The starting design is an antibody Fv set against a PadR family transcriptional regulator from Chryseolinea soli. All structures and binding effects described here are computed, and none has been measured.

Target: MKGYIGEFEELVLLTIASLGEDAYGVSIKEDIEKRSDRSISIGALHSTITRLEEKGLIKSWLGEPTQERGGRRKRFFEITHQGKLSLHHIKDLRDELWKLSRTALSLAK

Starting design: VH: EVQLVESGGGLVQPGGSLRLSCAASEFTLSSYGMSWVRQAPGKGLEWVSVIRRRGNTNYADSVKGRFTISRDNSKNTLYLQMNSLRAEDTGVYYCARIDRFSDDYWGQGTLVTVSS VL: DIQMTQSPSSLSASVGDRVTITCQASQDIGRSLNWYQQKPGKAPKLLIFDGSTLQTGVPSRFSASGSGTDFTFTISSLQPEDIATYYCHQRYKGRRTFGQGTRLEIK

Backbone model:
Amino acid sequence: MKGYIGEFEELVLLTIASLGEDAYGVSIKEDIEKRSDRSISIGALHSTITRLEEKGLIKSWLGEPTQERGGRRKRFFEITHQGKLSLHHIKDLRDELWKLSRTALSLAK
Amino acid sequence: EVQLVESGGGLVQPGGSLRLSCAASEFTLSSYGMSWVRQAPGKGLEWVSVIRRRGNTNYADSVKGRFTISRDNSKNTLYLQMNSLRAEDTGVYYCARIDRFSDDYWGQGTLVTVSS
Amino acid sequence: DIQMTQSPSSLSASVGDRVTITCQASQDIGRSLNWYQQKPGKAPKLLIFDGSTLQTGVPSRFSASGSGTDFTFTISSLQPEDIATYYCHQRYKGRRTFGQGTRLEIK
């Protein structure tokens, strides 16, 4: 896999995957903020989404206009197969290190 | 276990209206996307409409402007309002739950017949 | 919309046979394709999603491969309970289209 992805890129990519067909800028921001109890700038999110798309880890399309008044078309995102592979590689490395570290990281009572 | 039960089908004349219901049990309907898929007698499956978890909707071109998908989260029920019905709308209507991008659980369907 | 062309439209095979069904998209859809089984008188059932991933509880004799425009669904050793119509289903970029179906019968 070419190109390492950072922690925030991984978080955004996982969030897109978890939202399924509901992944768009506002929904991604709100979901991350709700789960992490933190504020995320829209600029940082847009920058991260752009990098993920440039790396081929997500794809996007414009949705249909909504029934909402004045609503603009939402840009939806979906994780690609390459994106899924990247997440699995990161998870597999962490799982291996956790297994090797189980004694040292034990919180035994 | 997850169950989806459609109702509201029946015989209707062209130009008429019907409202289909899909009662969900053993899961919270608002936590998933939901879809309607129809099947004309002896024919294949045709996607009709989707409502996504956060309320965004899409329609097949053949029903756009005539059909409205909606839900009532307090009743855990999905609806399809069908107006200006045509003979080609005849078929069995299934509701299905969407997990991410896949219709993972389906109801048994309700028959809609549009005939004079 | 994206058209899905499924081949063959019907098929007869014997128990134990290897069965292959193909699906062709009118444009590149990546791996945005699912396979469904519909037994006579029953609702459809999801077998395979995202091109090749087996749904939980689906027997391993079912498999699928492909990306882009050409997709293949395989039953490695046909069983009597596999009598059904099989559908491919594209869900690329928020749109959805079923193939016309392949009716499978046992001889």

Binder residues are marked HC (heavy chain) or LC (light chain), and unmarked residues belong to the target. Numbering runs sequentially along each chain rather than following an antibody scheme.

HC Arg52, Arg53 and Arg54 in CDR-H2 face an acidic patch formed by Glu21, Asp22 and Glu30, while HC Phe101 in CDR-H3 rests beside Glu21. The light chain spans the strand residues Lys59, Trp61 and Glu78 and reaches His81 and Lys84 on a helix. Each trial is compared with the parent sequence, the best design up to that point.

## Trial 1: Arginines in both chains

HC R53Y, Y59R and R100N are combined with LC R96Y. In the parent sequence, HC Arg53 makes a backbone hydrogen bond with Asp22, HC Arg100 lies against Ser18 and Gly20, and LC Arg96 pairs with Glu21. HC Tyr59 has no lasting contact.

The set is expected to reduce affinity, and the variant cannot be placed reliably. Removing positive charge near the acidic loop is a plausible cause.

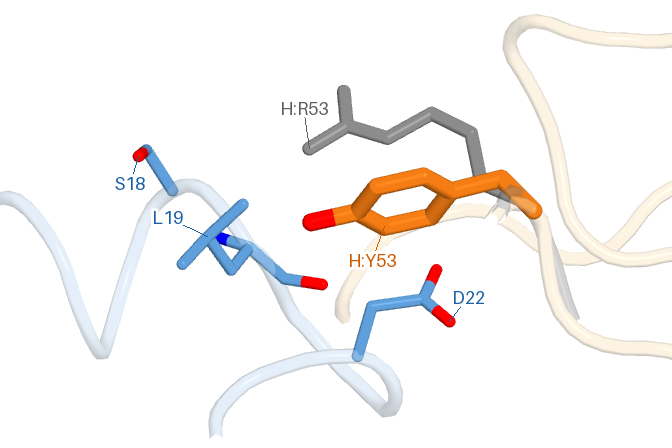
HC R53Y overlaid on the parent pose near Ser18, Leu19 and Asp22, with the old side chain gray, the new one orange and target residues blue. These views use one predicted model apiece and draw its polar contacts as dashes; the text goes by what most predictions agree on, which may be fewer bonds.

## Trial 2: CDR-H2 and CDR-H3

The substitutions are HC V50A, R54K, Y59K and F101N. HC Arg54 contacts Asp22 and Ser27 and forms a salt bridge with Glu30, while HC Phe101 covers Gly20, Glu21 and Glu78. HC Val50 grazes Glu21, and HC Tyr59 stays clear.

Lower affinity is expected, with no dependable pose. Lysine keeps arginine's charge but lacks its flat, hydrogen-bonding guanidinium group, and asparagine offers less surface than phenylalanine. Either loss could matter.

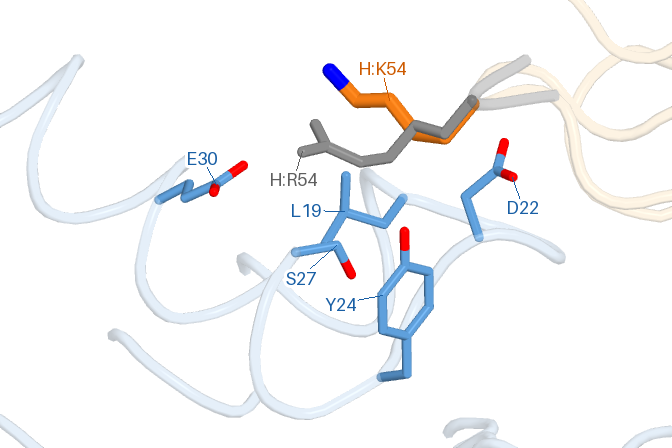
HC R54K overlaid on the parent pose near Asp22, Tyr24, Ser27 and Glu30.

## Trial 3: Around Glu21 and Trp61

HC R52E and F101L accompany LC K93F. HC Arg52 forms a salt bridge with Glu21, which HC Phe101 also touches. LC Lys93 lies along Trp61 and shares a backbone hydrogen bond with it.

These substitutions are expected to reduce affinity. The binding mode becomes uncertain, perhaps because HC Glu52 would put a negative charge beside Glu21.

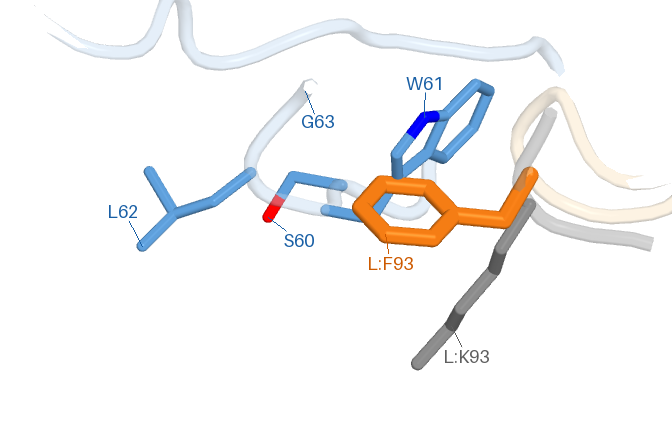
LC K93F overlaid on the parent pose near Ser60, Trp61 and Leu62.

## Trial 4: CDR-H2 and CDR-L3

HC R52Y and R53P replace the arginines at Glu21 and Asp22. LC G94S alters a glycine that brushes Trp61, and LC R95K alters a salt-bridge partner of Glu64.

Affinity is expected to fall, and no convincing complex emerges. Two charges leave the acidic patch, and proline, with no backbone NH, may also disturb the loop.

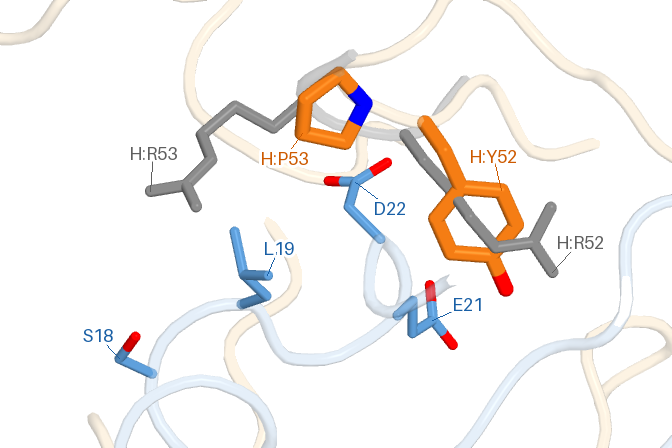
HC R53P and R52Y overlaid on the parent pose near Leu19, Glu21 and Asp22.

## Trial 5: CDR-L2 and CDR-L3

This trial makes LC T53Q, R91Y and K93R. LC Thr53 has no regular partner, LC Arg91 pairs with Glu78, and LC Lys93 rests on Trp61.

The expected effect is reduced affinity. The pose is unresolved, so loss of the Glu78 salt bridge is only a candidate explanation.

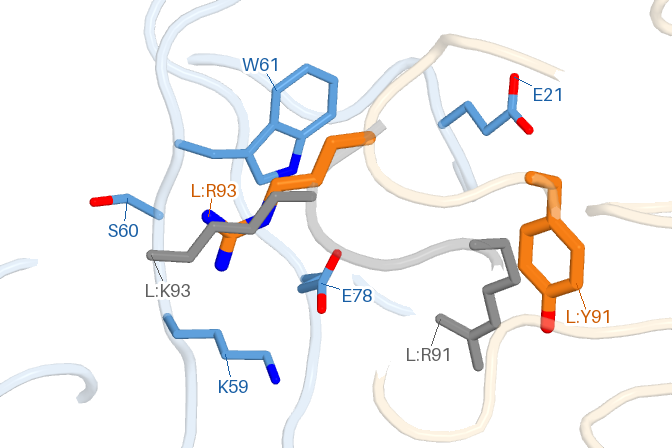
LC K93R and R91Y with Lys59, Trp61 and Glu78.

## Trial 6: Near Lys74 and His81

HC N56D and R100N are joined by LC R31H. HC Asn56 hydrogen-bonds to Lys74, HC Arg100 touches Ser18 and Gly20, and LC Arg31 both stacks against and hydrogen-bonds to His81.

Together they are expected to enhance affinity, and all three enter the parent sequence. HC Asp56 forms a salt bridge with Lys74, despite lying near the like-charged Asp22. LC His31 stays against His81, while HC Asn100 makes no steady contact. The new ion pair is a likely contributor, although it is not tested alone.

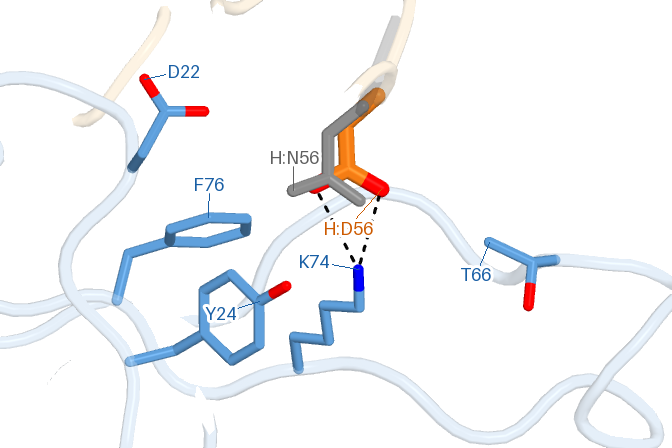
HC N56D with Asp22, Lys74 and Phe76.

## Trial 7: LC position 94

LC G94W puts the largest side chain in place of a glycine that only skims Trp61.

The substitution is expected to reduce affinity. The indole contacts Trp61, Gly63 and Glu64, but HC Arg52 loses its hydrogen bond to the Glu21 backbone. Added bulk may shift the binder, so that a local gain costs contact elsewhere.

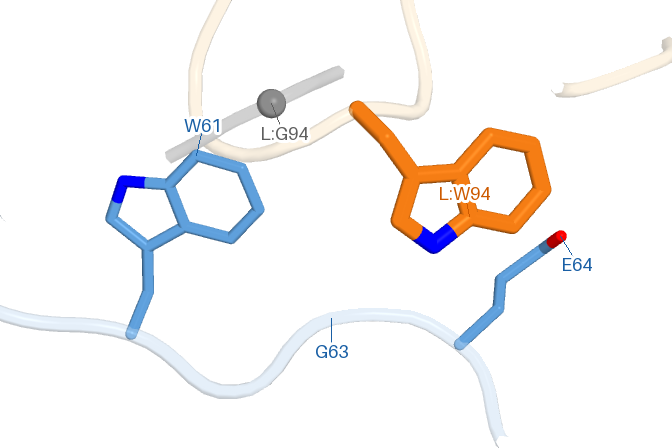
LC G94W with Trp61, Gly63 and Glu64.

## Trial 8: Three ring side chains

HC R53H and F101H are combined with LC K93F. HC Arg53 now touches Leu19 and holds Asp22 by a salt bridge and a backbone hydrogen bond. HC Phe101 covers Gly20, Glu21 and Glu78, and LC Lys93 lies on Trp61.

A large reduction in affinity is expected, and no credible pose remains. Histidine, being shorter and mostly neutral, is probably a poor stand-in for arginine at Asp22, though the other substitutions may share the cost.

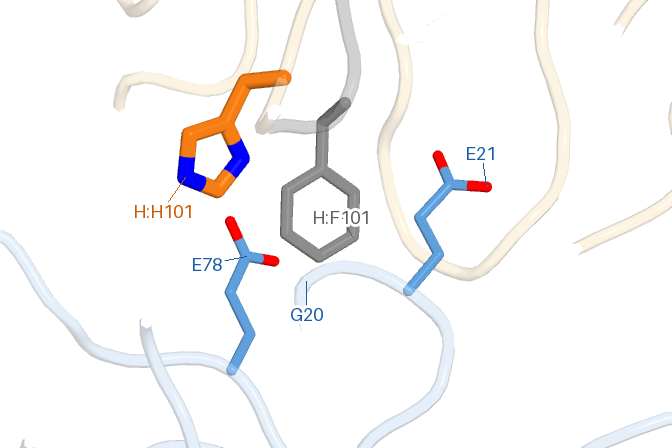
HC F101H overlaid on the parent pose near Gly20, Glu21 and Glu78.

## Trial 9: The CDR-H2 arginines

HC R52W, R53F and R54K replace the run that engages Glu21, Asp22, Tyr24, Ser27 and Glu30. HC I98H changes a residue at the fringe of Glu21.

Affinity is expected to drop sharply. The variant finds no settled position, consistent with aromatic rings being unable to replace salt bridges at an acidic surface.

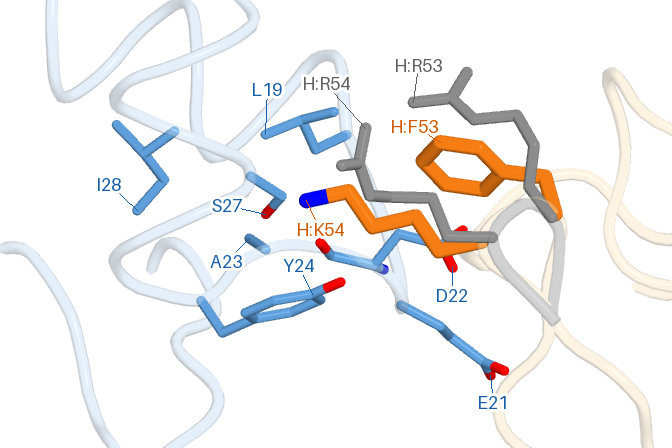
HC R54K and R53F overlaid on the parent pose near Glu21, Asp22, Tyr24 and Ser27.

## Trial 10: LC position 32

LC S32D replaces a serine that hydrogen-bonds to Lys59.

This substitution is expected to enhance affinity and is carried forward. LC Asp32 forms a salt bridge with Lys59, while HC Asp56 gains contact with Phe76 and LC Lys93 with Lys59. Converting a neutral hydrogen bond into an ion pair apparently outweighs repulsion from nearby Glu78.

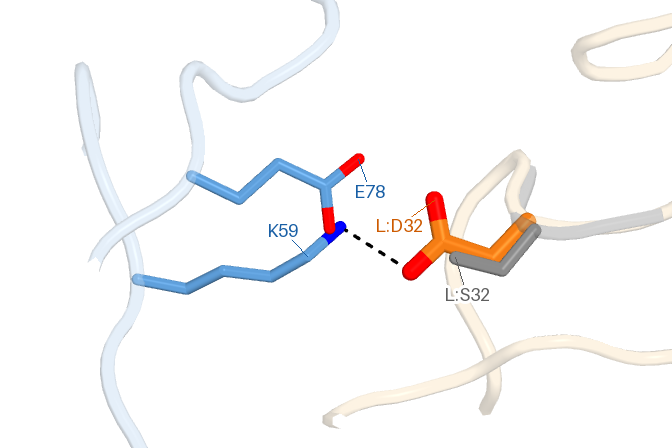
LC S32D with Lys59 and Glu78.

## Trial 11: Edges of the interface

HC N58D and D99Q come with LC G30D and Y92F. HC Asn58 and LC Tyr92 make only glancing contact, with Glu64 and Lys59 respectively. HC Asp99 and LC Gly30 have no steady partners.

Enhanced affinity is expected, and the parent sequence takes all four. LC Asp30 pairs with Lys59 and hydrogen-bonds to the His81 backbone, while LC Phe92 settles against Lys59. HC Gln99 remains out of contact, and HC Asp58 sits near the like charge of Glu64. The fuller enclosure of Lys59 probably accounts for the gain.

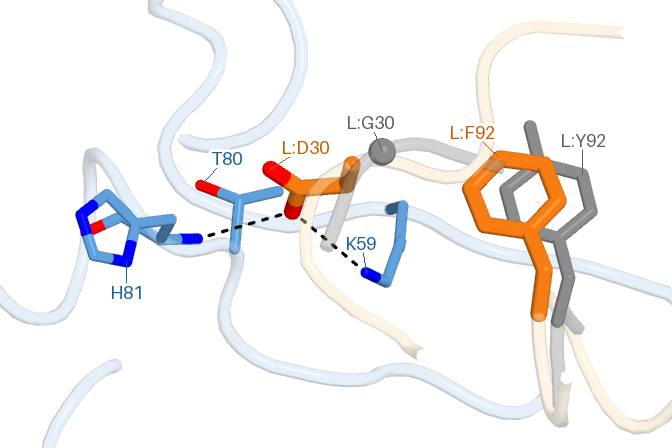
LC G30D and Y92F with Lys59, Thr80 and His81.

## Trial 12: Charged residues in three loops

The substitutions are HC R54S with LC D30Y and D50Y. The old side chains form salt bridges with Glu30, Lys59 and Lys84, respectively.

The combination is expected to reduce affinity greatly and yields no trustworthy pose. Losing ion pairs across the site is the likely reason, but their separate contributions are unknown.

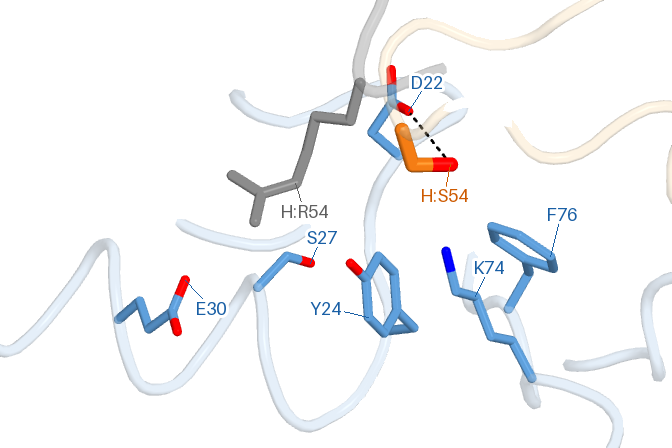
HC R54S with Asp22, Tyr24, Ser27 and Glu30.

## Trial 13: LC position 30

LC D30P replaces the aspartate that links Lys59 to the His81 backbone.

Weaker binding is expected. Proline holds no target contact, and LC Phe92 and Lys93 both come away from Lys59, although HC Arg52 regains a salt bridge with Glu21. This suggests that the aspartate helps organize the region around Lys59, though proline may also alter the loop.

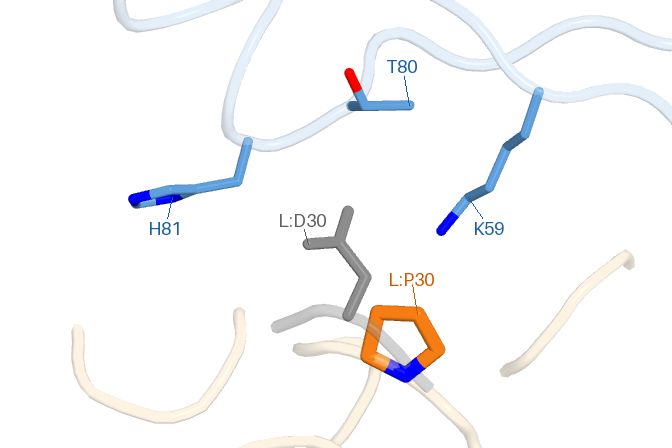
LC D30P with Lys59, Thr80 and His81.

## Trial 14: CDR-H2 and CDR-L1

HC R52S is paired with LC D30N and H31Y. HC Arg52 contacts Glu21 and Phe76, LC Asp30 engages Lys59 and His81, and LC His31 rests on His81.

The variant is expected to have reduced affinity. HC Ser52 hydrogen-bonds to Asp22, HC Phe101 gains a backbone hydrogen bond with Glu21, and LC Tyr31 stays on His81. However, LC Asn30 merely brushes His81, and both it and LC Phe92 lose Lys59. As with proline, the missing negative charge may be responsible, along with the shortened HC side chain.

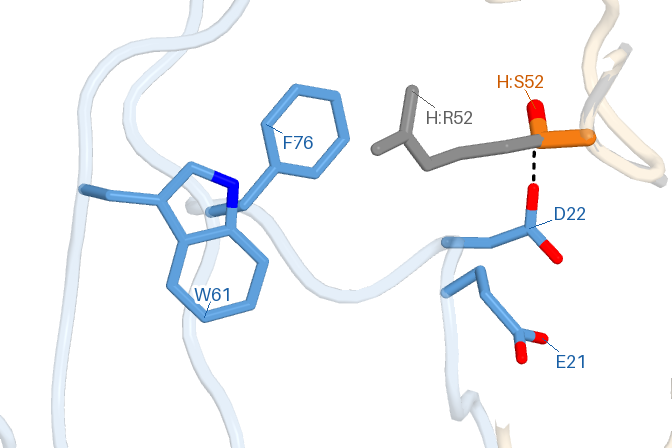
HC R52S with Glu21, Asp22 and Phe76.

## Trial 15: HC position 58

HC D58E lengthens an acidic side chain lying near Glu64.

Affinity is expected to stay about the same, so HC Asp58 is kept. Glutamate adds contact with Glu64 but retains the like charge, apparently leaving the balance unchanged.

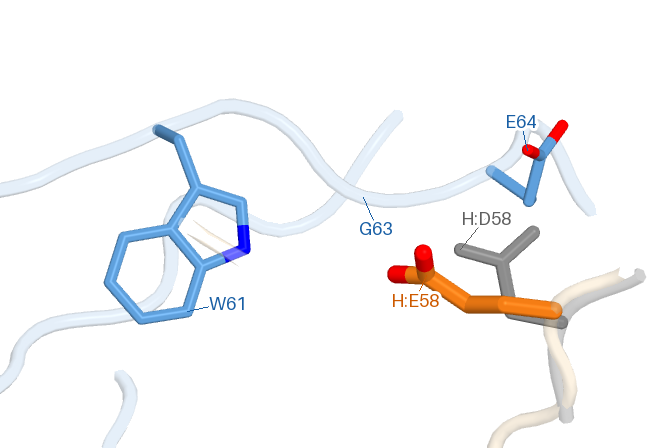
HC D58E with Trp61, Gly63 and Glu64.

## Trial 16: Around the target lysines

HC D56F is combined with LC D30L, F92L and G94S. HC Asp56 pairs with Lys74 and touches Phe76, LC Asp30 and Phe92 flank Lys59, and LC Gly94 skims Trp61.

A steep loss of affinity is expected, with no reliable placement. Hydrophobic side chains cannot balance the charges of Lys74 and Lys59, which may explain much of the effect.

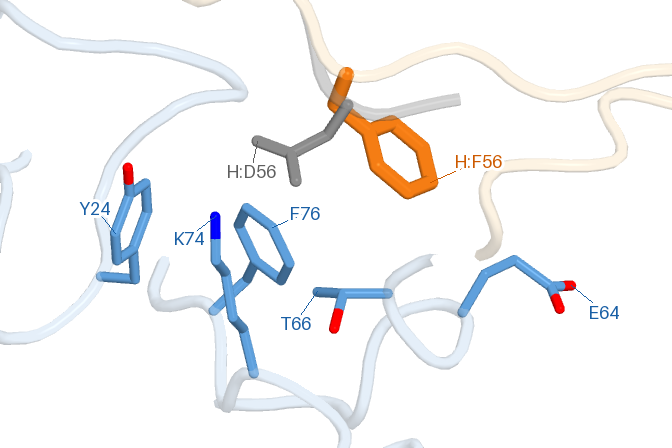
HC D56F with Tyr24, Lys74 and Phe76.

## Trial 17: Around Glu21

HC R52K and F101L accompany LC G94R and R96M. HC Arg52, HC Phe101 and LC Arg96 all contact Glu21, the last through a salt bridge, while LC Gly94 lies beside Trp61.

This set is expected to reduce affinity severely, and its pose is undetermined. Disturbing so many partners of Glu21 at once is a plausible cause.

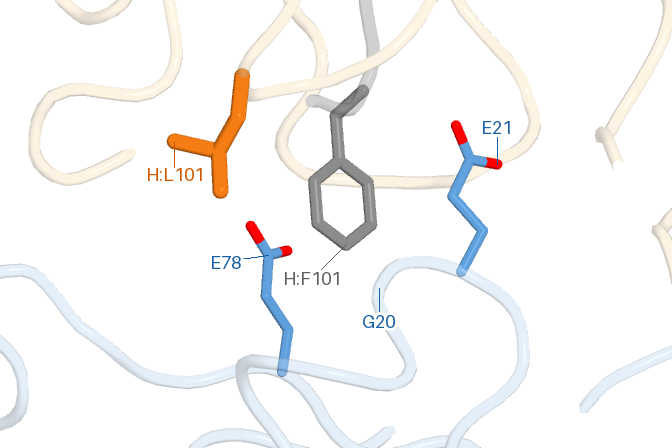
HC F101L overlaid on the parent pose near Gly20, Glu21 and Glu78.

## What the target asks of a binder

The best design comes from trial 11 and carries HC N56D, N58D, D99Q and R100N with LC G30D, R31H, S32D and Y92F. Its modelled interface is well defined, and its predicted affinity is far higher than that of the starting design.

Final design: VH: EVQLVESGGGLVQPGGSLRLSCAASEFTLSSYGMSWVRQAPGKGLEWVSVIRRRGDTDYADSVKGRFTISRDNSKNTLYLQMNSLRAEDTGVYYCARIQNFSDDYWGQGTLVTVSS VL: DIQMTQSPSSLSASVGDRVTITCQASQDIDHDLNWYQQKPGKAPKLLIFDGSTLQTGVPSRFSASGSGTDFTFTISSLQPEDIATYYCHQRFKGRRTFGQGTRLEIK

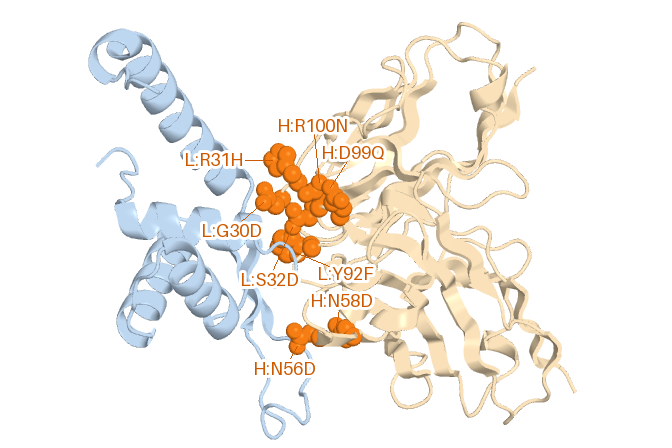
The final complex, with the target pale blue, the binder pale orange and side chains that differ from the start as orange spheres.

The predictions favor matching charge patch by patch. Glu21, Asp22, Glu30 and Glu78 are met by arginines at HC 52 to 54, LC 91 and LC 96, with HC Phe101 covering the adjoining surface. Support for these residues is collective, since none is changed alone.

The target's lysines favor aspartates: LC 30 and 32 at Lys59, HC 56 at Lys74 and LC 50 at Lys84. The evidence is clearest at LC 30 and 32, where single substitutions are tested. LC Phe92 and Lys93 complete the packing around Lys59 and Trp61, and LC His31 lies against His81. HC 58 accepts either acidic residue near Glu64, which pairs with framework residue HC Lys64.

The predictions disfavor tryptophan in place of LC Gly94, loss of the charge at LC 30, and combinations that trade the interface's ion pairs for neutral or hydrophobic side chains.